Scientist: The target is a pesticin C-terminus-like muramidase from Xanthomonas, possibly just one domain of it: MRELTNEELFLVAGAAAAADVDPSEPPTEVPPIVVHPPSDPPPTIPPSPPVEQPTPITPPGGGNGGNGFVPLAAENRIDNAFIDSVEGGQQLTAYVPTKNGVAIDRSGVTVATGVDLGSQTVESLTALGVDQALVNTLSPYLHLTGQAAMDAIQNSPLNITETQADVLDNVVRTNILNTVVNNYNNSSDYADFYQLPAGEQTAIASVAYQYGPGLATATPNFWTQVTTGHWQDAVTNLNDFGDAYDTRRDKEAALIQQDITNGSVPGGG

The starting binder is a nanobody: EVQLVESGGGLVQAGESLRLSCAASGSTIYGRIMGWYRQPPGKQREGVAAIDGRGRTNYAESVKGRFAISKANAKNTVYLQMNSLRPEDTAVYYCKVEKGSRDYWGQGTQVTVSS

The predicted pose of the binder on its target:
């Protein structure tokens, strides 16, 4: 968590977290400007790979008694094709996020889908299950931020394969998701995370993949709204989030709005 | 703390109907899995019906077509409509809610079906 995703999202979200808080509070940072290709047209969403599995919540106690009763289970319904479409492209050549040619504060060497190596260690990547060959390839770029990170990739460009990028993206997303789901279930007066409709699961995960799993701190208004079932307020907040990612926020808001409109979640507040 | 209070049990004749209610407090039932379980005399507790946050339902085979689980989110209450009751439906009926990794149970309500 203090691993790549949290540190990367902290650096990118420093201004965005300020924008999610009450506008009457001073923003802490200008939203970072990630230098990336011009906004592409929405991709045709390919069929999602079957990467999610239902996360059953098996009730303790109360048995089947041989009477044919099958308990209901929770389901991971996150739309990973949506997530891929809003994360921008997977980058096989490392870069450092910049504004006007200057590295954004605390940004490190970044690869795959926004995986910031500046917040990673050999130990953290190993604990995430990254194989030793990939850890060795990444190790010269770990812990570097700012100009040091830019110098490192200028002196020695880092290229990874699509397979290596997929591994990094999968381990990072899994780590963030598991943490945000646990935090949601401990905090929510509204629902268990995997009992939410697919749109709400997807929108919360998408925000967490960008801001890290500590949404109570990084995006406190959004967190309060989704943990208390104030879905229309969450839509309004996402549509005016005050970060540099208006298109992504609007798409996340649309997932929730669709579920308000079709009655899957309440529209009040 | 989540609390569940069952009501609506009683003594009825075979073929009659009862409606059990389970009022929840300390948590909404909207996005939770709710269930009814029963413990017949001298037997282990067994599942009867469940409903999840999406409205999906499952039933024990012996009650399909006779029992219906439903919920009223605005009243924070789950119901079990029990029709065509049989003597073998005699049991203490318990409501359960799943919240995160924990289960919360009511104290139970007695249903007795005389032949």
């Amino acid at each position: 968590m203090r691993e790549l995703t949290n540190e990367e999202l902290f650096l990118v979200a420093g201004a965005a977290a300020a924008a999610d808080v009450d506008p009457s509070e001073p923003p802490t940072e200008v939203p970072p400007i990630v230098v990336h290709p011009p906004s592409d047209p929405p991709p045709t969403i390919p069929p999602s790979p079957p990467v999610e599995q239902p996360t059953p919540i098996t009730p303790p106690g109360g048995g089947n008694g041989g009477n044919g009763f099958v308990p209901l289970a929770a389901e991971n319904r996150i739309d990973n094709a949506f997530i891929d479409s809003v994360e921008g492209g997977q980058q096989l050549t490392a870069y450092v996020p910049t504004k006007n040619g200057v590295a954004i504060d605390r940004s490190g060497v970044t690869v795959a889908t926004g995986v910031d190596l500046g917040s990673q260690t050999v130990e953290s990547l190993t604990a995430l299950g990254v194989d030793q060959a990939l850890v060795n390839t990444l190790s010269p770029y770990l812990h570097l931020t700012g100009q040091a990170a830019m110098d490192a990739i200028q002196n020695s460009p880092l290229n990874i394969t699509e397979t290596q990028a997929d591994v990094l993206d999968n381990v990072v997303r899994t780590n963030i998701l598991n943490t945000v789901v646990n935090n949601y279930n401990n905090s929510s007066d509204y629902a268990d995370f995997y009992q939410l409709p697919a749109g709400e699961q997807t929108a919360i995960a998408s925000v967490a993949y960008q801001y890290g799993p500590g949404l109570a701190t990084a995006t406190p208004n959004f967190w309060t709204q989704v943990t208390t079932g104030h879905w229309q307020d969450a839509v309004t907040n996402l549509n005016d989030f005050g970060d540099a990612y208006d298109t992504r926020r609007d798409k996340e808001a649309a997932l929730i709005q669709q579920d308000i409109t079709n009655g899957s979640v309440p529209g009040g507040g | 703390e989540v609390q569940l209070v069952e009501s609506g049990g009683g003594l009825v004749q075979a073929g009659e109907s009862l409606r059990l209610s389970c009022a929840a407090s300390g948590s909404t039932i909207y996005g939770r899995i709710m269930g009814w379980y029963r413990q017949p005399p001298g037997k282990q507790r067994e599942g009867v019906a469940a409903i999840d946050g999406r409205g999906r339902t499952n039933y024990a085979e012996s009650v399909k077509g006779r029992f219906a689980i439903s919920k009223a989110n605005a009243k924070n209450t789950v119901y079990l409509q029990m029709n065509s009751l049989r003597p073998e439906d005699t049991a203490v009926y318990y409501c359960k809610v799943e919240k995160g990794s924990r289960d919360y149970w009511g104290q139970g309500t007695q249903v007795t079906v005389s032949s």

How does it sit?

Colleague: Structures and outcomes here are all computed predictions from modelled interfaces, not measurements. Numbering is sequential, without an antibody scheme. The nanobody mostly touches loops. Its CDR1 lies against the target's S188 to D192, where binder R32 forms a salt bridge with target D192, and CDR3 joins in through the backbone of G100. CDR2 and nearby framework residues follow the target's N67 to R77, packing around its F69 and L72.

Scientist: What does D52Y do in CDR2?

Colleague: This mutant underperforms the starting design in silico by a wide margin. D52 rests against target L72, and with tyrosine no reliable binding arrangement emerges. The ring may be too bulky for that spot.

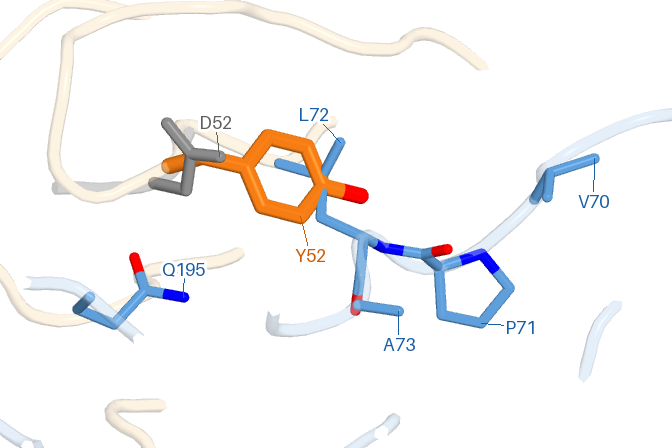
D52Y overlaid on the parent's pose near target V70, P71, L72, A73 and Q195, with the old side chain gray, the new one orange and target residues blue. Dashes in these pictures mark polar contacts in a single prediction; some don't hold up in repeat predictions, and the text doesn't count them.

Scientist: And N58D, in the same loop?

Colleague: It underperforms in silico, so the parent stays. N58 hydrogen-bonds to the backbone of target V70 and touches L72. Aspartate lies against target P71 and L72 but drops the bond, plausibly because it cannot donate one as an amide can. The nanobody shifts, picking up framework contacts while binder E61 loses its backbone bond to target N67.

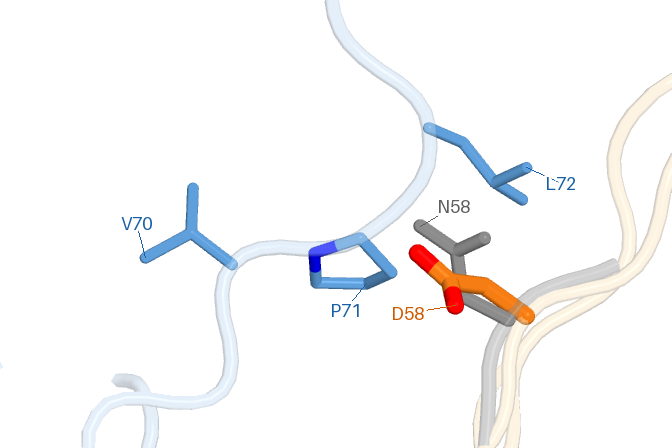
N58D near target V70, P71 and L72, with the old binder overlaid on the new pose.

Scientist: What about reversing a CDR2 charge with R54D?

Colleague: In silico it outperforms the start and becomes the parent. R54 has a salt bridge with target E75, but also presses against the positively charged target R77. Aspartate gives up both and rests on target P197, so relief from repulsion may outweigh the lost bridge. CDR1 resettles too: T28 hydrogen-bonds to the backbone of target D189, and G31 moves its backbone bond from target D192 to Y190.

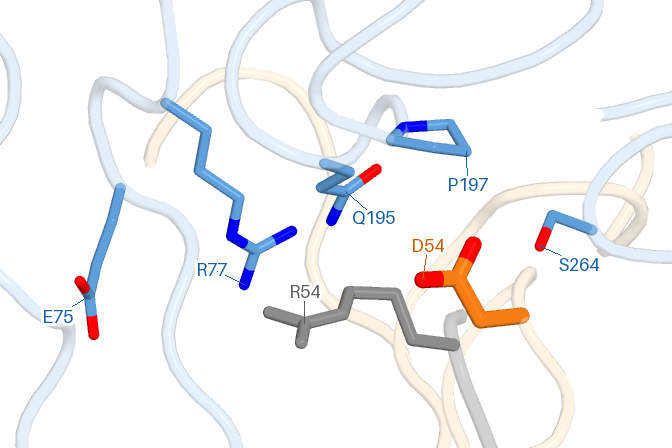
R54D with target E75, R77, Q195, P197 and S264.

Scientist: How does T28P fare in CDR1?

Colleague: It underperforms the R54D parent heavily in silico. No dependable pose is found. Proline lacks the hydroxyl that can bond to the backbone of target D189, and it also constrains the loop, so either effect could contribute.

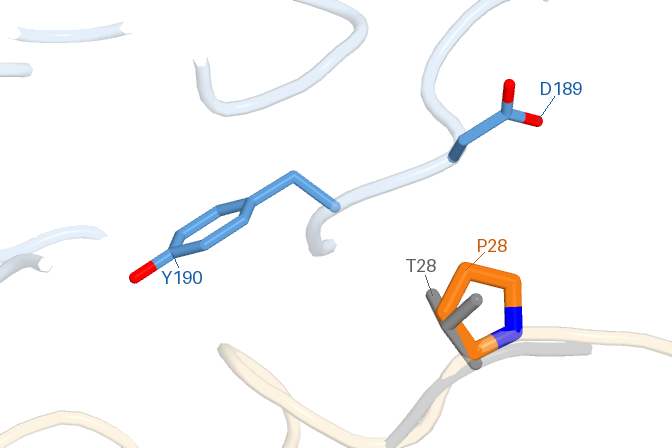
T28P overlaid on the parent's pose beside target D189 and Y190.

Scientist: Suppose R32Q and N58D go in together?

Colleague: The pair underperforms badly in silico, and its placement is uncertain. In the parent, R32 pairs with target D192, bonds to the backbone of S188 and lies against Y190, A191 and Q195. Neutral glutamine cannot keep the salt bridge. But N58D threatens the bond to target V70 and already costs something alone in the starting design, so the blame cannot be divided.

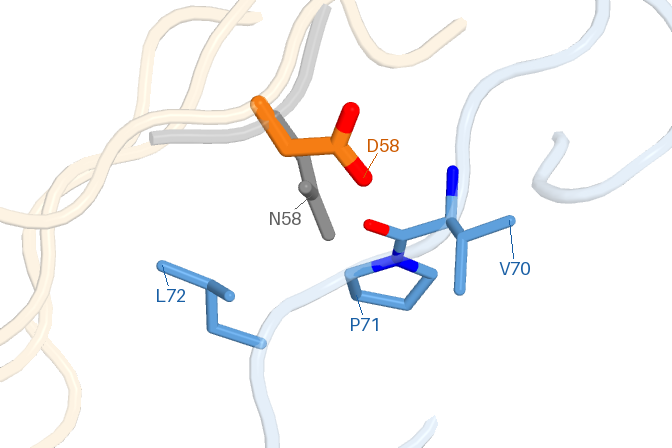
N58D overlaid on the parent's pose near target V70, P71 and L72.

Scientist: What if the amide stays, with N58Q?

Colleague: That mutant underperforms the parent by a long way in silico. The longer glutamine still touches target L72 but misses the V70 backbone. The pose moves, and CDR1 loses hydrogen bonds to target S188, D189 and Y190. In this background, the extra length seems to disturb the fit well beyond CDR2.

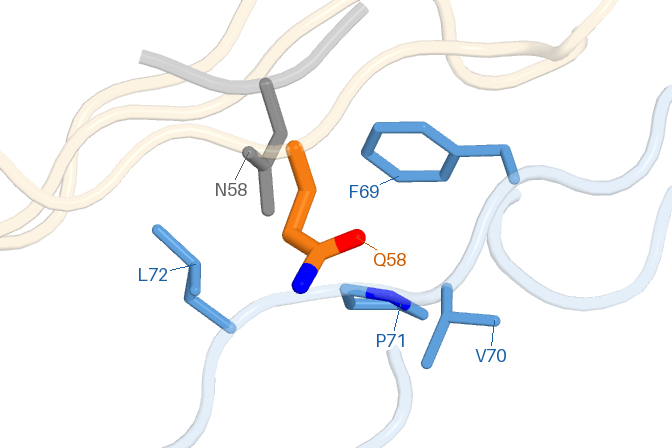
N58Q with target F69, V70, P71 and L72.

Scientist: And two hydrophobic substitutions, D54W with N58L?

Colleague: Together they strongly underperform in silico. Tryptophan spreads over target R77, Q195 and P197, while leucine meets F69 and L72 without bonding to V70. The nanobody slips partway back toward its starting contacts, losing the CDR1 bonds to target D189 and Y190. The added packing apparently does not compensate, though neither substitution is tested alone.

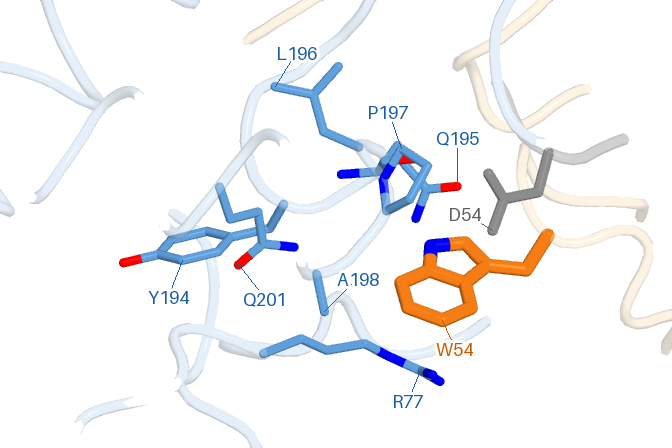
D54W among target R77, Y194, Q195, L196, P197, A198 and Q201.

Scientist: Binder R56 is also in CDR2. What does R56W give?

Colleague: In silico it underperforms severely, and R54D remains the parent. R56 sits near the like charge of target R77, so replacing it might seem helpful, yet tryptophan yields no convincing pose. The parent's contacts don't explain this.

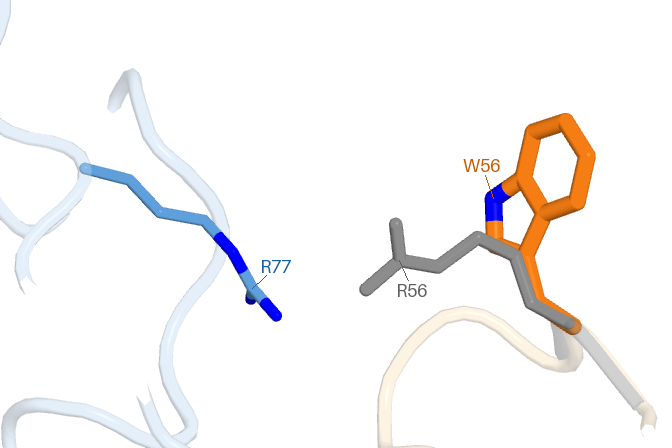
R56W overlaid on the parent's pose beside target R77.

Scientist: How does D52Y behave now that D54 is present?

Colleague: Again it underperforms by a large margin in silico. This time there is a pose, with tyrosine touching target L72 and bonding to the backbone of L72 and A73. However, the nanobody shifts and its D54 leaves target P197. Both backgrounds suggest that the ring is hard to accommodate, even when it makes new bonds.

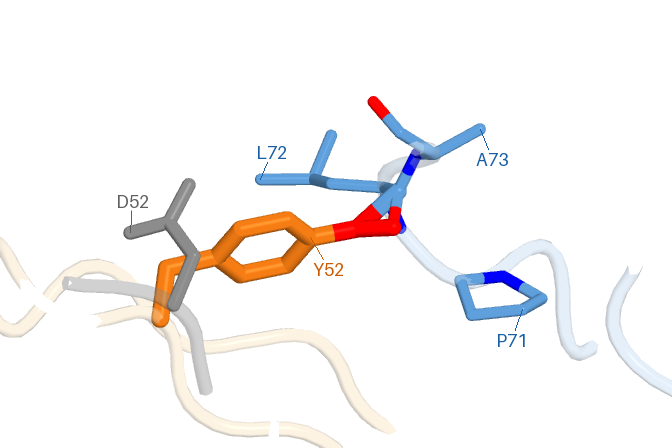
D52Y with target P71, L72 and A73.

Scientist: What happens with D54E and N58Q combined?

Colleague: This mutant outperforms the parent in silico, and both substitutions carry forward. Glutamate, one carbon longer than aspartate, forms a salt bridge with target R77 and touches P197 and S264. Q58 keeps the contact with target L72 but gives up the V70 bond. Since N58Q alone does so poorly, E54 makes the difference when Q58 is present, probably through that bridge. Whether Q58 adds anything is unknown, because E54 never appears with N58.

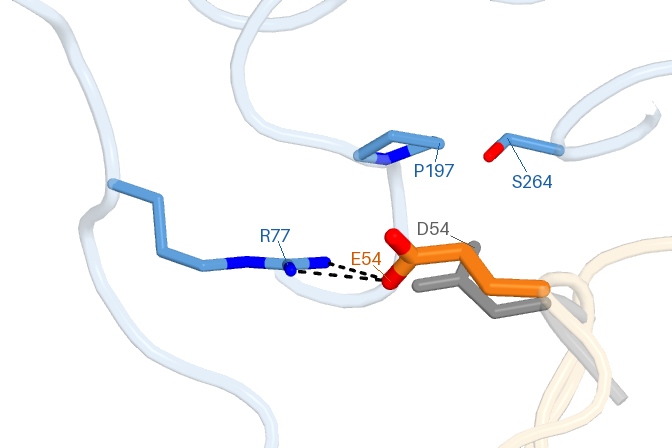
D54E with target R77, P197 and S264.

Scientist: Turning to CDR3, what about G100Y?

Colleague: It greatly underperforms the E54/Q58 parent in silico. The backbone bond to target D192 survives, the ring reaches target N185 and N186, and binder S101 also bonds to D192. Binder I33 loses touch with target A73, but that hardly explains so large a drop. Perhaps the loop needs glycine's flexibility.

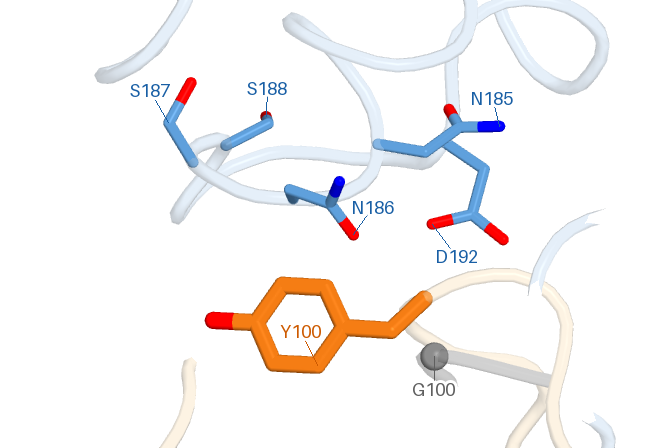
G100Y with target N185, N186, S187, S188 and D192.

Scientist: And T28I, back in CDR1?

Colleague: Isoleucine underperforms threonine in silico, so the parent is kept. The bond to the backbone of target D189 disappears with no stable contact in its place, and binder I33 comes away from target A73. Isoleucine is branched like threonine but has no hydroxyl. Taken with the proline result, that suggests the hydroxyl matters.

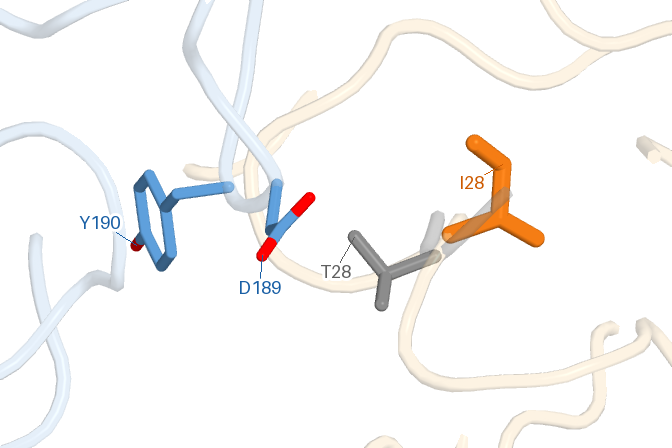
T28I beside target D189 and Y190.

Scientist: What do G31R in CDR1 and G53P in CDR2 do as a pair?

Colleague: They underperform sharply in silico. No well-defined pose results. In the parent, G31 bonds backbone to backbone with target Y190, while G53 only grazes target S264. Arginine could crowd one loop or proline distort the other, and this mutant cannot tell us which.

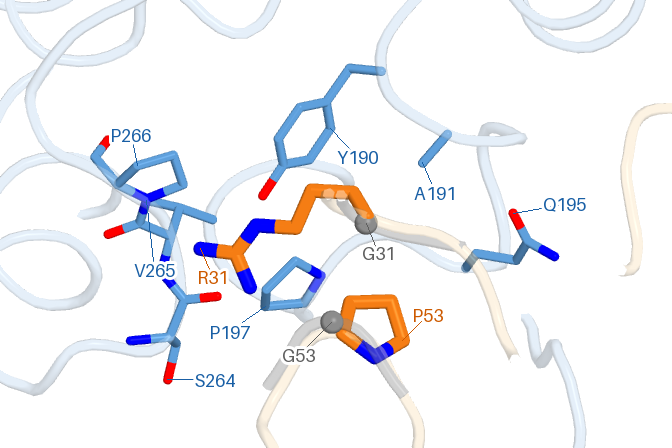
G31R and G53P overlaid on the parent's pose near target Y190, A191, Q195, P197, S264, V265 and P266.

Scientist: And Y30F in CDR1 with A50F in CDR2?

Colleague: In silico, this combination also underperforms by far. Its position on the target is unresolved. Binder Y30 lies against target Y190, and the small A50 fits against target F69 and L72. Y30F removes only a hydroxyl whereas A50F adds a whole ring, so crowding at 50 is a reasonable guess, but the substitutions are not separated.

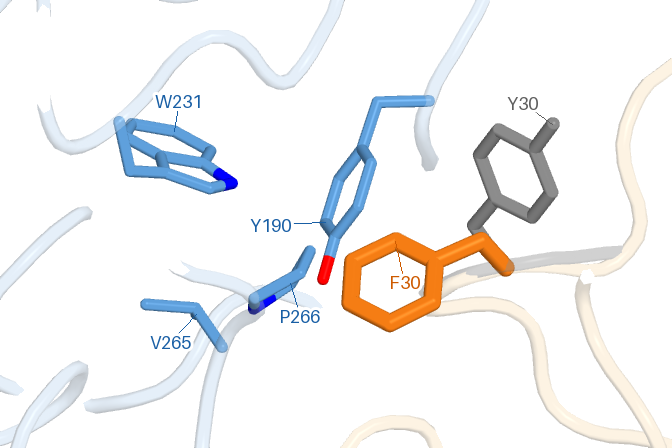
Y30F overlaid on the parent's pose near target Y190, W231, V265 and P266.

Scientist: Which design is best overall?

Colleague: The one carrying R54E and N58Q relative to the start, which it far outperforms in silico, with a confidently predicted interface: EVQLVESGGGLVQAGESLRLSCAASGSTIYGRIMGWYRQPPGKQREGVAAIDGEGRTQYAESVKGRFAISKANAKNTVYLQMNSLRPEDTAVYYCKVEKGSRDYWGQGTQVTVSS

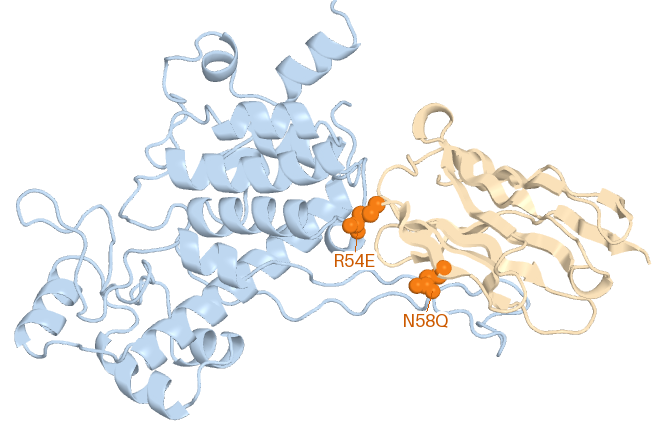
The whole final complex, with the target pale blue, the binder pale orange and the side chains that differ from the start as orange spheres.

Scientist: So what does this target want from a binder?

Colleague: The predictions favor an acidic residue at binder position 54, with glutamate long enough to reach target R77. They also favor keeping CDR1's grip: a hydroxyl at 28 for the backbone of target D189, Y30 and G31 against target Y190, and a positive R32 for target D192. Binder I33, Y37, A50 and D52 cover the hydrophobic patch at target F69 and L72, and small residues look safest at 50 and 52. Position 58 suits an amide, either asparagine or, alongside E54, glutamine.

The predictions argue against aromatic rings at 52, 56 and 100, and against proline or isoleucine at 28. Evidence for keeping binder residues 30, 31, 32, 50 and 53 is weaker, since they change only in pairs. Across these mutants, matching charge and side-chain length does more for predicted binding than adding bulk.